Designing a minibinder against a bacterial DUF5615 family PIN-like protein

The target, a DUF5615 family PIN-like protein: MRLLADENVPLPSIFALRTAGMDVAAATEDAPGASDREVLARARREGRVLLTFDQVRRRRLPGHPLR

The starting binder, 94 residues long: PLSIRERVRPAFRRLKQELLEESDEEGDPRSFGAIFDEGDDRYAQEFIIISEDEVYLRRFRIDGDGDEIELEDLSEIPEEYRDVFEELKEVFAQ

Predicted complex (target, then binder):
Amino acid sequence: MRLLADENVPLPSIFALRTAGMDVAAATEDAPGASDREVLARARREGRVLLTFDQVRRRRLPGHPLR
Amino acid sequence: PLSIRERVRPAFRRLKQELLEESDEEGDPRSFGAIFDEGDDRYAQEFIIISEDEVYLRRFRIDGDGDEIELEDLSEIPEEYRDVFEELKEVFAQ
């Protein structure tokens, strides 16, 4: 299972997942400041599933502006 | 030897606890989502976290027009992503 954590996933949680043996990339480590669009495009390109906190439909993705 | 599922469950439990500690008392419950795109559709599995023991699961896709369509079973999810969604469900179910 190959995952990509976006910037709102805490690094300690990512480290715990990696220590347990999961393949988790972290956008905050590899591409600090990347837009939500760039992070999702990376996930598609690398065959990863994006993990996020508080992503309810389009809060952090294109389609509806967030405040 | 412990399965990968058993090894990662404590990490996901910690993740759940962090979401609960940061909950806004008057706001919506915190959530944890897994997202991928397939063609023009975006697929999502969302865990809505009410308490350590009360978590709700939603699976849905967003089509090219922006409409949210609830998914009722795994057969509606592209085959290569079914295992990821099931593994996440298993580790969050506890």

At the outset, the binder's first strand pairs with the target strand running from L50 to D54. Its first helix lies against target S13, A16, L17, A20, M22 and F53, and its second helix covers target M1 and V49. All structures and binding effects described here are computed, not measured. Each step modifies the current lead, the best design so far, and residues belong to the binder unless marked as the target's.

Step 1 makes the swaps S31A and F32L in the first strand, where S31 has backbone hydrogen bonds to target D54 and F32 rests on target L51 and F53. Is this variant predicted to be the better binder?

Result: No, predicted comparable, and the starting design stays. L32 reaches the same partners, so leucine may be an adequate nonpolar substitute. A31 touches target Q55, and new contacts with target Q55 and V56 perhaps offset those lost with target D54.

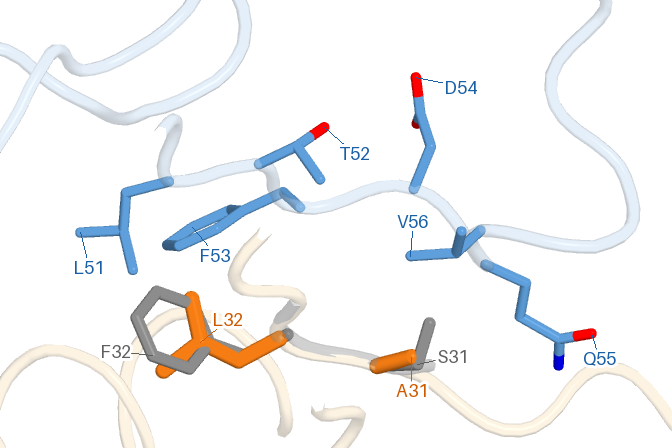
S31A and F32L beside target L51 to V56, with old side chains gray, new ones orange and target residues blue. The close-ups each come from a single predicted structure, whose polar contacts are dashed; the description keeps to bonds found in a majority of the models.

Step 2 combines R42Q and G66Y. R42, in the second strand, lies against target L61, while G66, in the fourth, has no lasting target contact. Is it correct to expect this variant to outperform the current lead?

Result: Incorrect; it is predicted to underperform badly and is dropped. Y66 reaches target H64, but Q42 loses target L61, the binder shifts, and several first-helix contacts disappear. Either swap could be responsible.

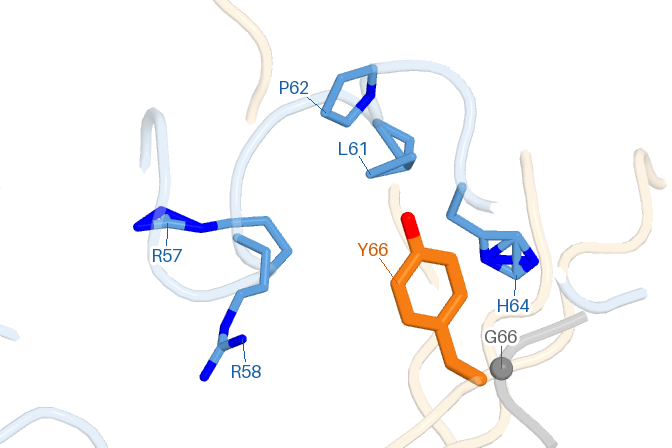
G66Y with target R57, R58, L61, P62 and H64.

Step 3 brings I62W to the third strand and D67L to the fourth. Neither original residue touches the target consistently. Keep or toss, for predicted binding?

Result: Toss; predicted binding worsens greatly. The variant cannot be placed reliably on the target, so contacts offer no explanation.

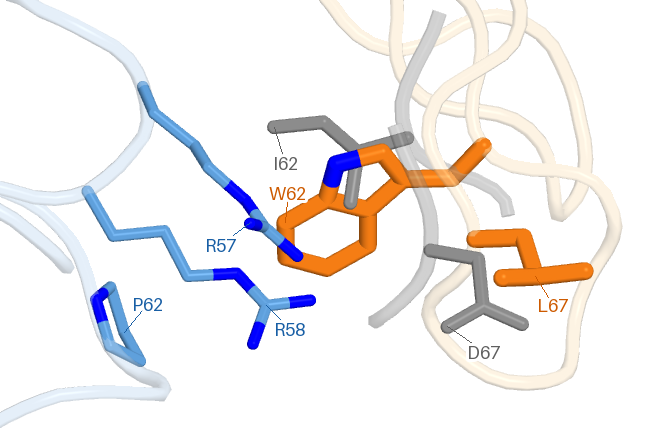
I62W and D67L laid onto the earlier design's pose, near target R57, R58 and P62.

Step 4 introduces two aromatic rings with L19W and R42F. L19, in the first helix, touches target F53, and R42 touches target L61. Is the variant predicted to bind better?

Result: No, predicted worse, so it is set aside. W19 stays on target F53, F42 turns to target L40 and R44, and the salt bridge from R30 to target D54 breaks. Both replacements of R42 give up target L61, which may matter, though neither is tested alone.

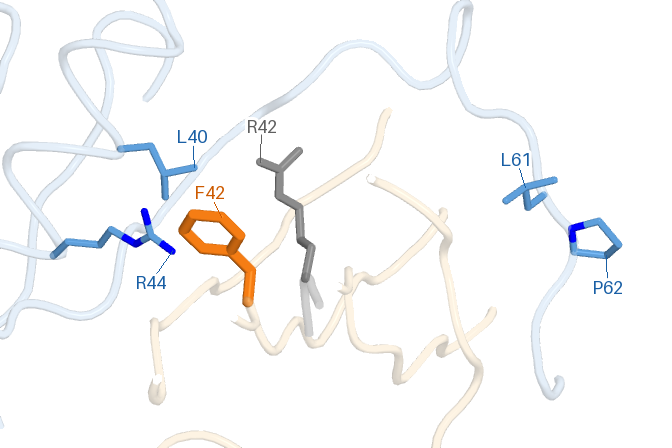
R42F with target L40, R44, L61 and P62.

Step 5, L57G, removes a third-strand side chain that has no stable target contact. Is it correct to say that this variant outperforms the current lead in modelled binding?

Result: Correct; it is predicted to outperform, and L57G is carried forward. G57 makes no stable contact either, but the binder resettles, bringing F36 to target V49, the G39 backbone to target R44 and Y81 to target M1, while shedding some other contacts. The benefit appears indirect, perhaps through altered packing or flexibility within the binder.

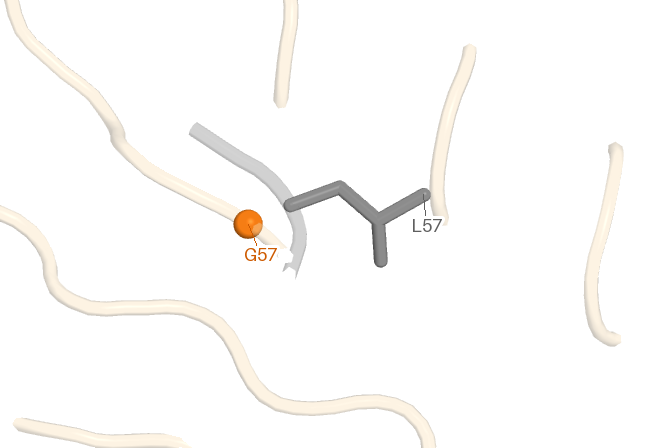
L57G, with no target residue near enough to draw.

Step 6 places A11Y and R14V in the first helix. A11 sits against target A16 and L17, and R14 grazes target P12, S13 and A16. Keep or toss?

Result: Toss; computed binding worsens sharply. Y11 retains only target A16, V14 has no regular partner, and the binder moves. A tyrosine may be too bulky where alanine lets the helices approach closely, although its effect cannot be separated from that of R14V.

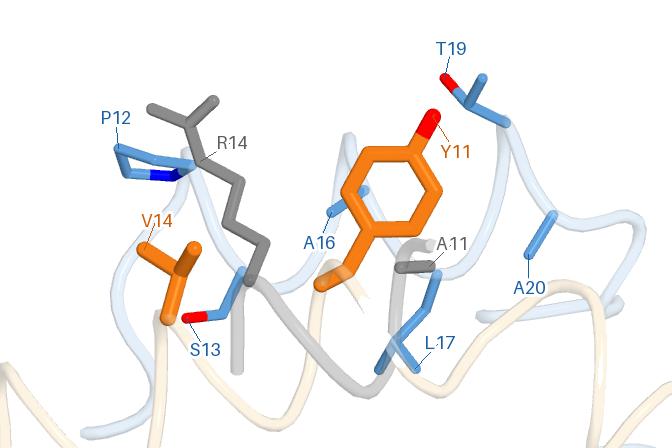
A11Y and R14V facing target P12, S13, A16, L17 and A20.

Step 7 pairs L19V with S31A. L19 leans on target F53, and S31 pairs through its backbone with target D54. Is this variant predicted to be the better binder?

Result: No, predicted comparable, and the current lead stands. The smaller V19 still reaches target F53, while A31 only brushes the target strand. Added packing of F32 on target T52 and I35 on target V56 may compensate.

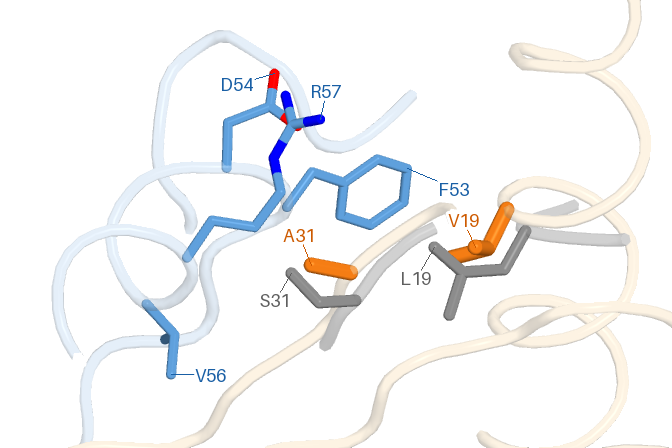
L19V and S31A with target F53, D54, V56 and R57.

Step 8 makes E26D in a loop and Y56W in the third strand. E26 has no regular target partner, and Y56 just grazes target R67. Is it correct to expect stronger binding than the current lead's?

Result: Incorrect; the variant is predicted to underperform by a wide margin and is discarded. Neither new residue holds on to the target. The binder shifts and loses the F36, G39 and Y81 contacts gained in step 5, which plausibly explains the decline.

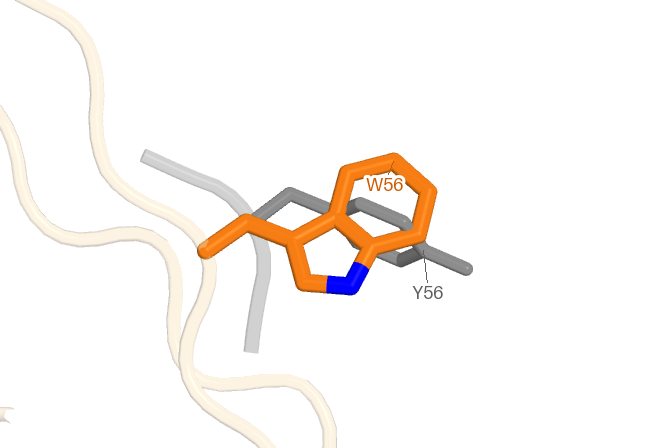
Y56W, with the old binder laid onto the new pose and no target residue near enough to draw.

Step 9 combines P29A with Y56W. P29, in the first strand, has only a glancing contact with target D54, as Y56 does with target R67. Keep or toss?

Result: Keep; predicted binding improves, and both swaps join the current lead. In a shifted pose, A29 pairs with the backbone of target V56, and W56 lies against target L61, G63, H64 and P65. Alanine has the backbone NH that proline lacks, which may help extend the strand pairing. Given step 8, any value of the tryptophan seems to depend on the accompanying swap.

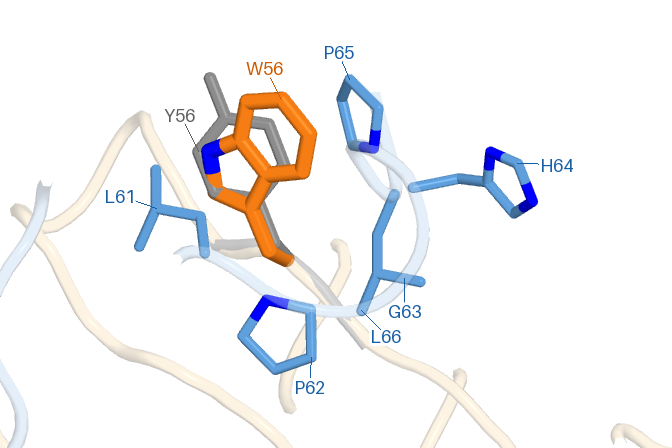
Y56W beside target L61 to L66, with the old binder laid onto the new pose.

Step 10 adds two acids with G27D and V84E. Loop residue G27 skims target R57 and R58, and V84, in the second helix, rests on target M1. Is the variant predicted to bind better?

Result: No, predicted far worse, and it is dropped. D27 gains backbone pairing with target R58 and E84 still touches target M1, but packing on target S13, V49 and L50 is lost. A charge beside the nonpolar methionine may be costly, though G27D could also contribute.

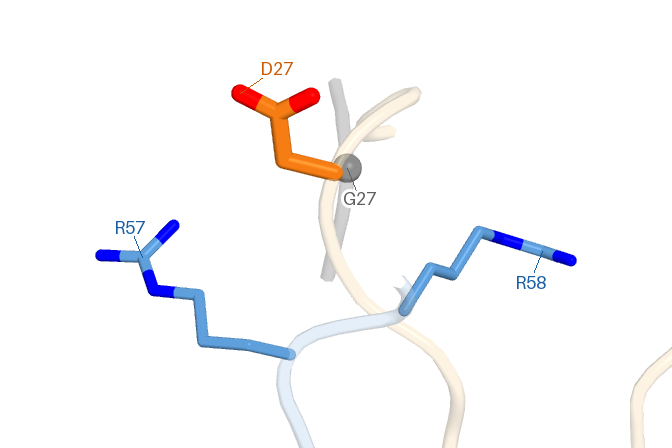
G27D with target R57 and R58.

Step 11 is V55L alone. In the third strand, V55 both packs against target L66 and pairs with its backbone. Is it correct to expect this variant to outperform the current lead?

Result: Incorrect; it is predicted to underperform, so valine stays. L55 loses both interactions, and W56 comes off target L61. Valine's branching next to the backbone suits strands, and may hold this segment in register better than leucine does.

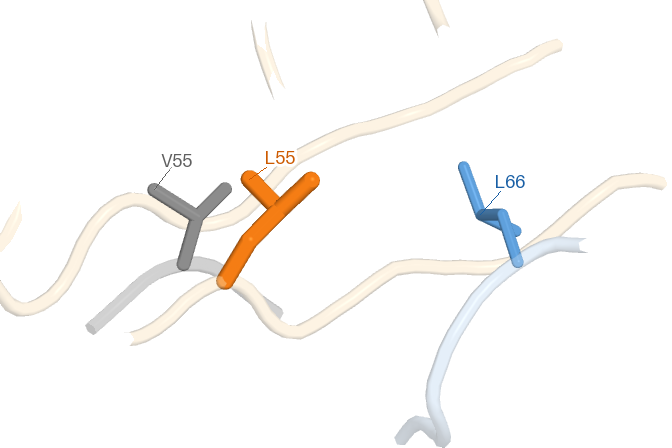
V55L with target L66.

Step 12 makes I35G and D37E in the first strand. I35 meets target L50 through both backbone and side chain, and D37 forms a salt bridge with target R44. Keep or toss?

Result: Toss; modelled binding is much worse. E37 preserves the salt bridge and also touches target L40. G35 keeps the backbone bond but has no side chain to pack, and F36 leaves target V49. Lost packing and a floppier strand are plausible causes, but the swaps are not tested separately.

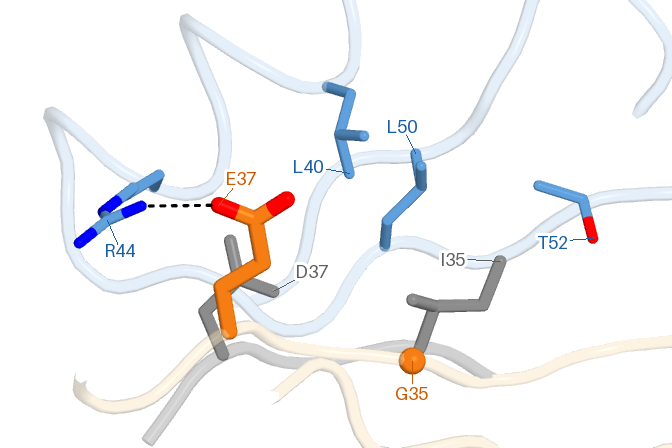
I35G and D37E with target L40, R44, L50 and T52.

Step 13 replaces two acids through E22R and D28L. Loop residue E22 brushes target P10, while D28, in the first strand, has a salt bridge with target R57. Is this variant predicted to be the better binder?

Result: Yes, predicted better, and both swaps are kept. R22 lies against target P10 and F53, and L28 runs along target Q55, V56 and R57. Arginine's long chain can pack much as a nonpolar group does, and the pair's added packing apparently outweighs the lost salt bridge.

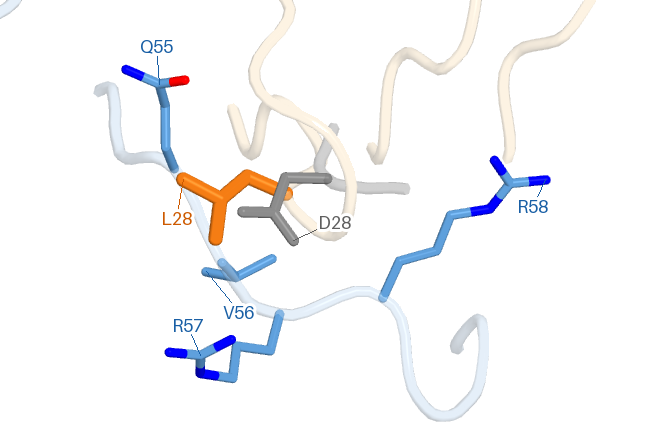
D28L beside target Q55 to R58.

Step 14 makes L15I and E18D in the first helix. L15 touches target S13, and E18 touches target P10 and P12. Is it correct to expect stronger binding than the current lead's?

Result: Correct; the variant is predicted to outperform and becomes the current lead. I15 reaches target L17 and F53 as well as S13. D18 sits against target P10 and F53 and hydrogen bonds to the backbone and side chain of target S13. The shorter acid and differently branched isoleucine seem to fit more closely, though neither can be credited alone.

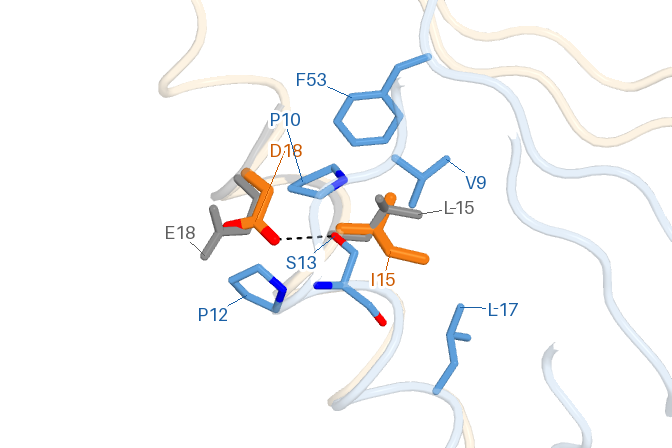
L15I and E18D with target P10, P12, S13, L17 and F53.

Step 15, G33S, adds a small side chain where the first strand's backbone hydrogen bonds to target T52. Keep or toss?

Result: Either. Predicted binding is essentially unaffected, and the current lead retains glycine. S33 loses a hydrogen bond to target T52 but preserves the backbone pairing, which is probably what matters here.

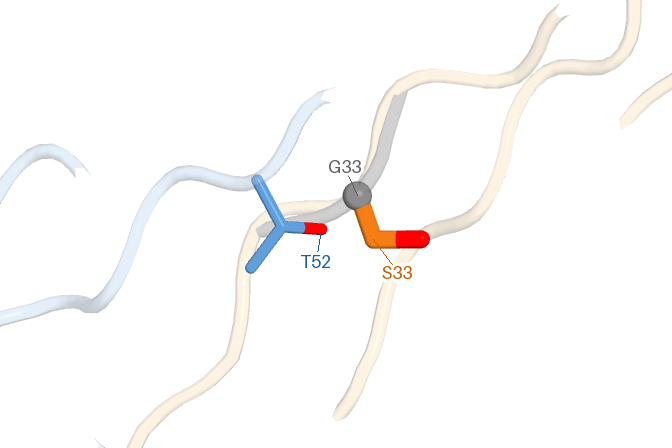
G33S with target T52.

Step 16 combines L28F and S31A. L28 packs against target Q55 and R57 and bonds through its backbone to target R58, while S31 hydrogen bonds to the backbone of target D54. Is the variant predicted to bind better?

Result: No, predicted far worse, and it is discarded. F28 loses its hold, A31 only skims target T52 and F53, and the binder shifts. S31A appears in two roughly neutral variants, which casts suspicion on the bulky phenylalanine. However, the serine side chain has since gained a hydrogen bond, so its removal may now matter too.

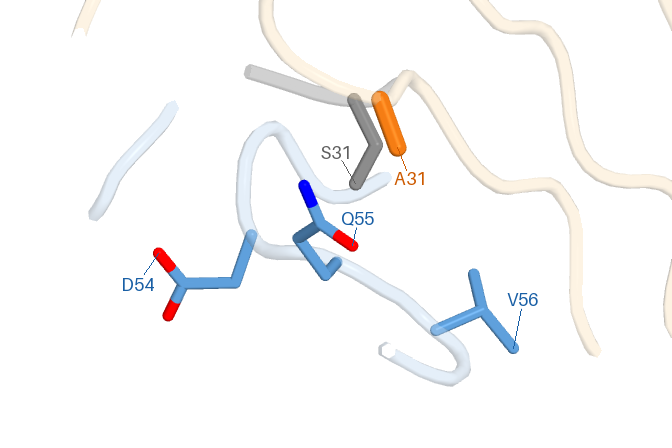
S31A with target D54, Q55 and V56.

Step 17, V84F, enlarges the second-helix residue that rests on target M1. Is it correct to expect this variant to outperform the current lead?

Result: Incorrect; it is predicted to underperform, and valine remains. F84 touches target M1, L3 and L51, yet contacts elsewhere with target P62, H64 and R67 are lost. The larger ring may gain local packing at the expense of the overall fit.

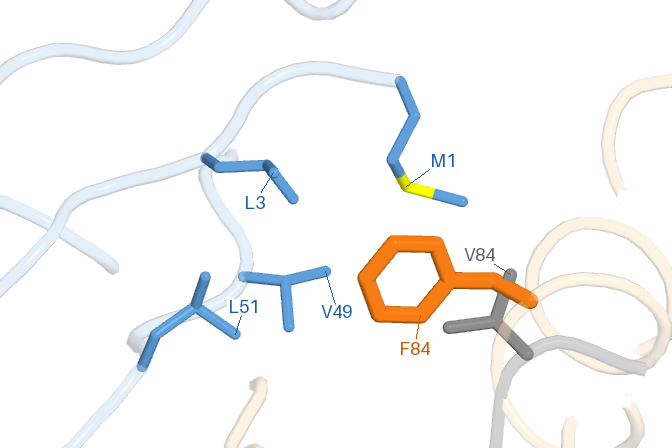
V84F with target M1, L3, V49 and L51.

Step 18, R14K, exchanges one basic residue for another where the first helix lies on target P12 and A16. Keep or toss?

Result: Either. Computed binding is about the same, and arginine stays. K14 touches the same residues, suggesting that either long side chain can supply the packing.

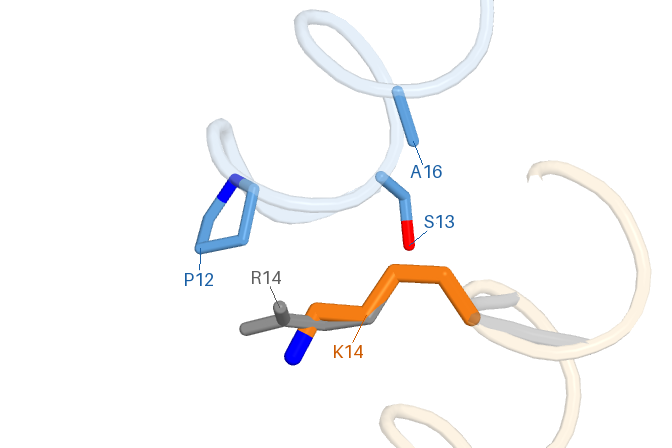
R14K with target P12, S13 and A16.

The best design overall is the one from step 14. It carries L15I, E18D, E22R, D28L, P29A, Y56W and L57G, and is predicted to bind far better than the starting design, with a confidently modelled interface.

Its sequence: PLSIRERVRPAFRRIKQDLLERSDEEGLARSFGAIFDEGDDRYAQEFIIISEDEVWGRRFRIDGDGDEIELEDLSEIPEEYRDVFEELKEVFAQ

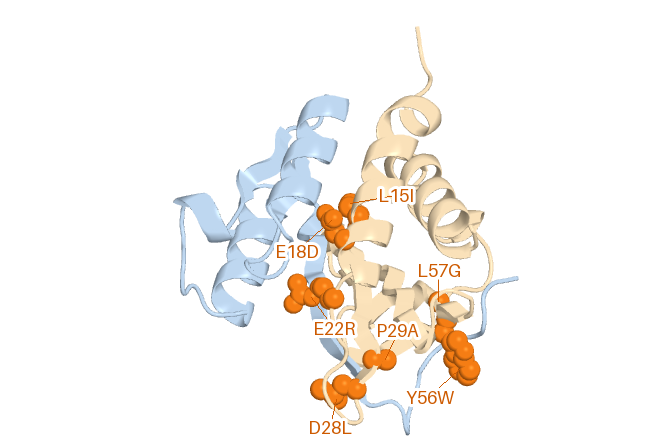
The whole final complex, with the target pale blue, the binder pale orange and side chains that differ from the start as orange spheres.

The predictions favor a binder that pairs backbone to backbone along target L50 to R58, using G27, A29, S31, G33 and I35. Nonpolar side chains at 28, 32, 35 and 36 pack around that pairing, and an acid at 37 meets target R44. In the first helix, they favor a small residue at 11, aliphatic residues at 15 and 19 beside target F53, and a short hydrogen-bond acceptor at 18 facing target S13, followed by arginine at 22. The target's tail, L61 to R67, is held in the model by the third strand, with valine at 55, tryptophan at 56 in the company of A29, and glycine at 57.

The predictions argue against leucine at 55 and phenylalanine at 84. Less certainly, because the evidence comes from paired swaps, they also disfavor aromatic rings at 11 or 28, glycine at 35, an acid at 84 and replacing R42. Throughout, a new local contact is a poor guide to predicted binding unless the rest of the interface is considered with it.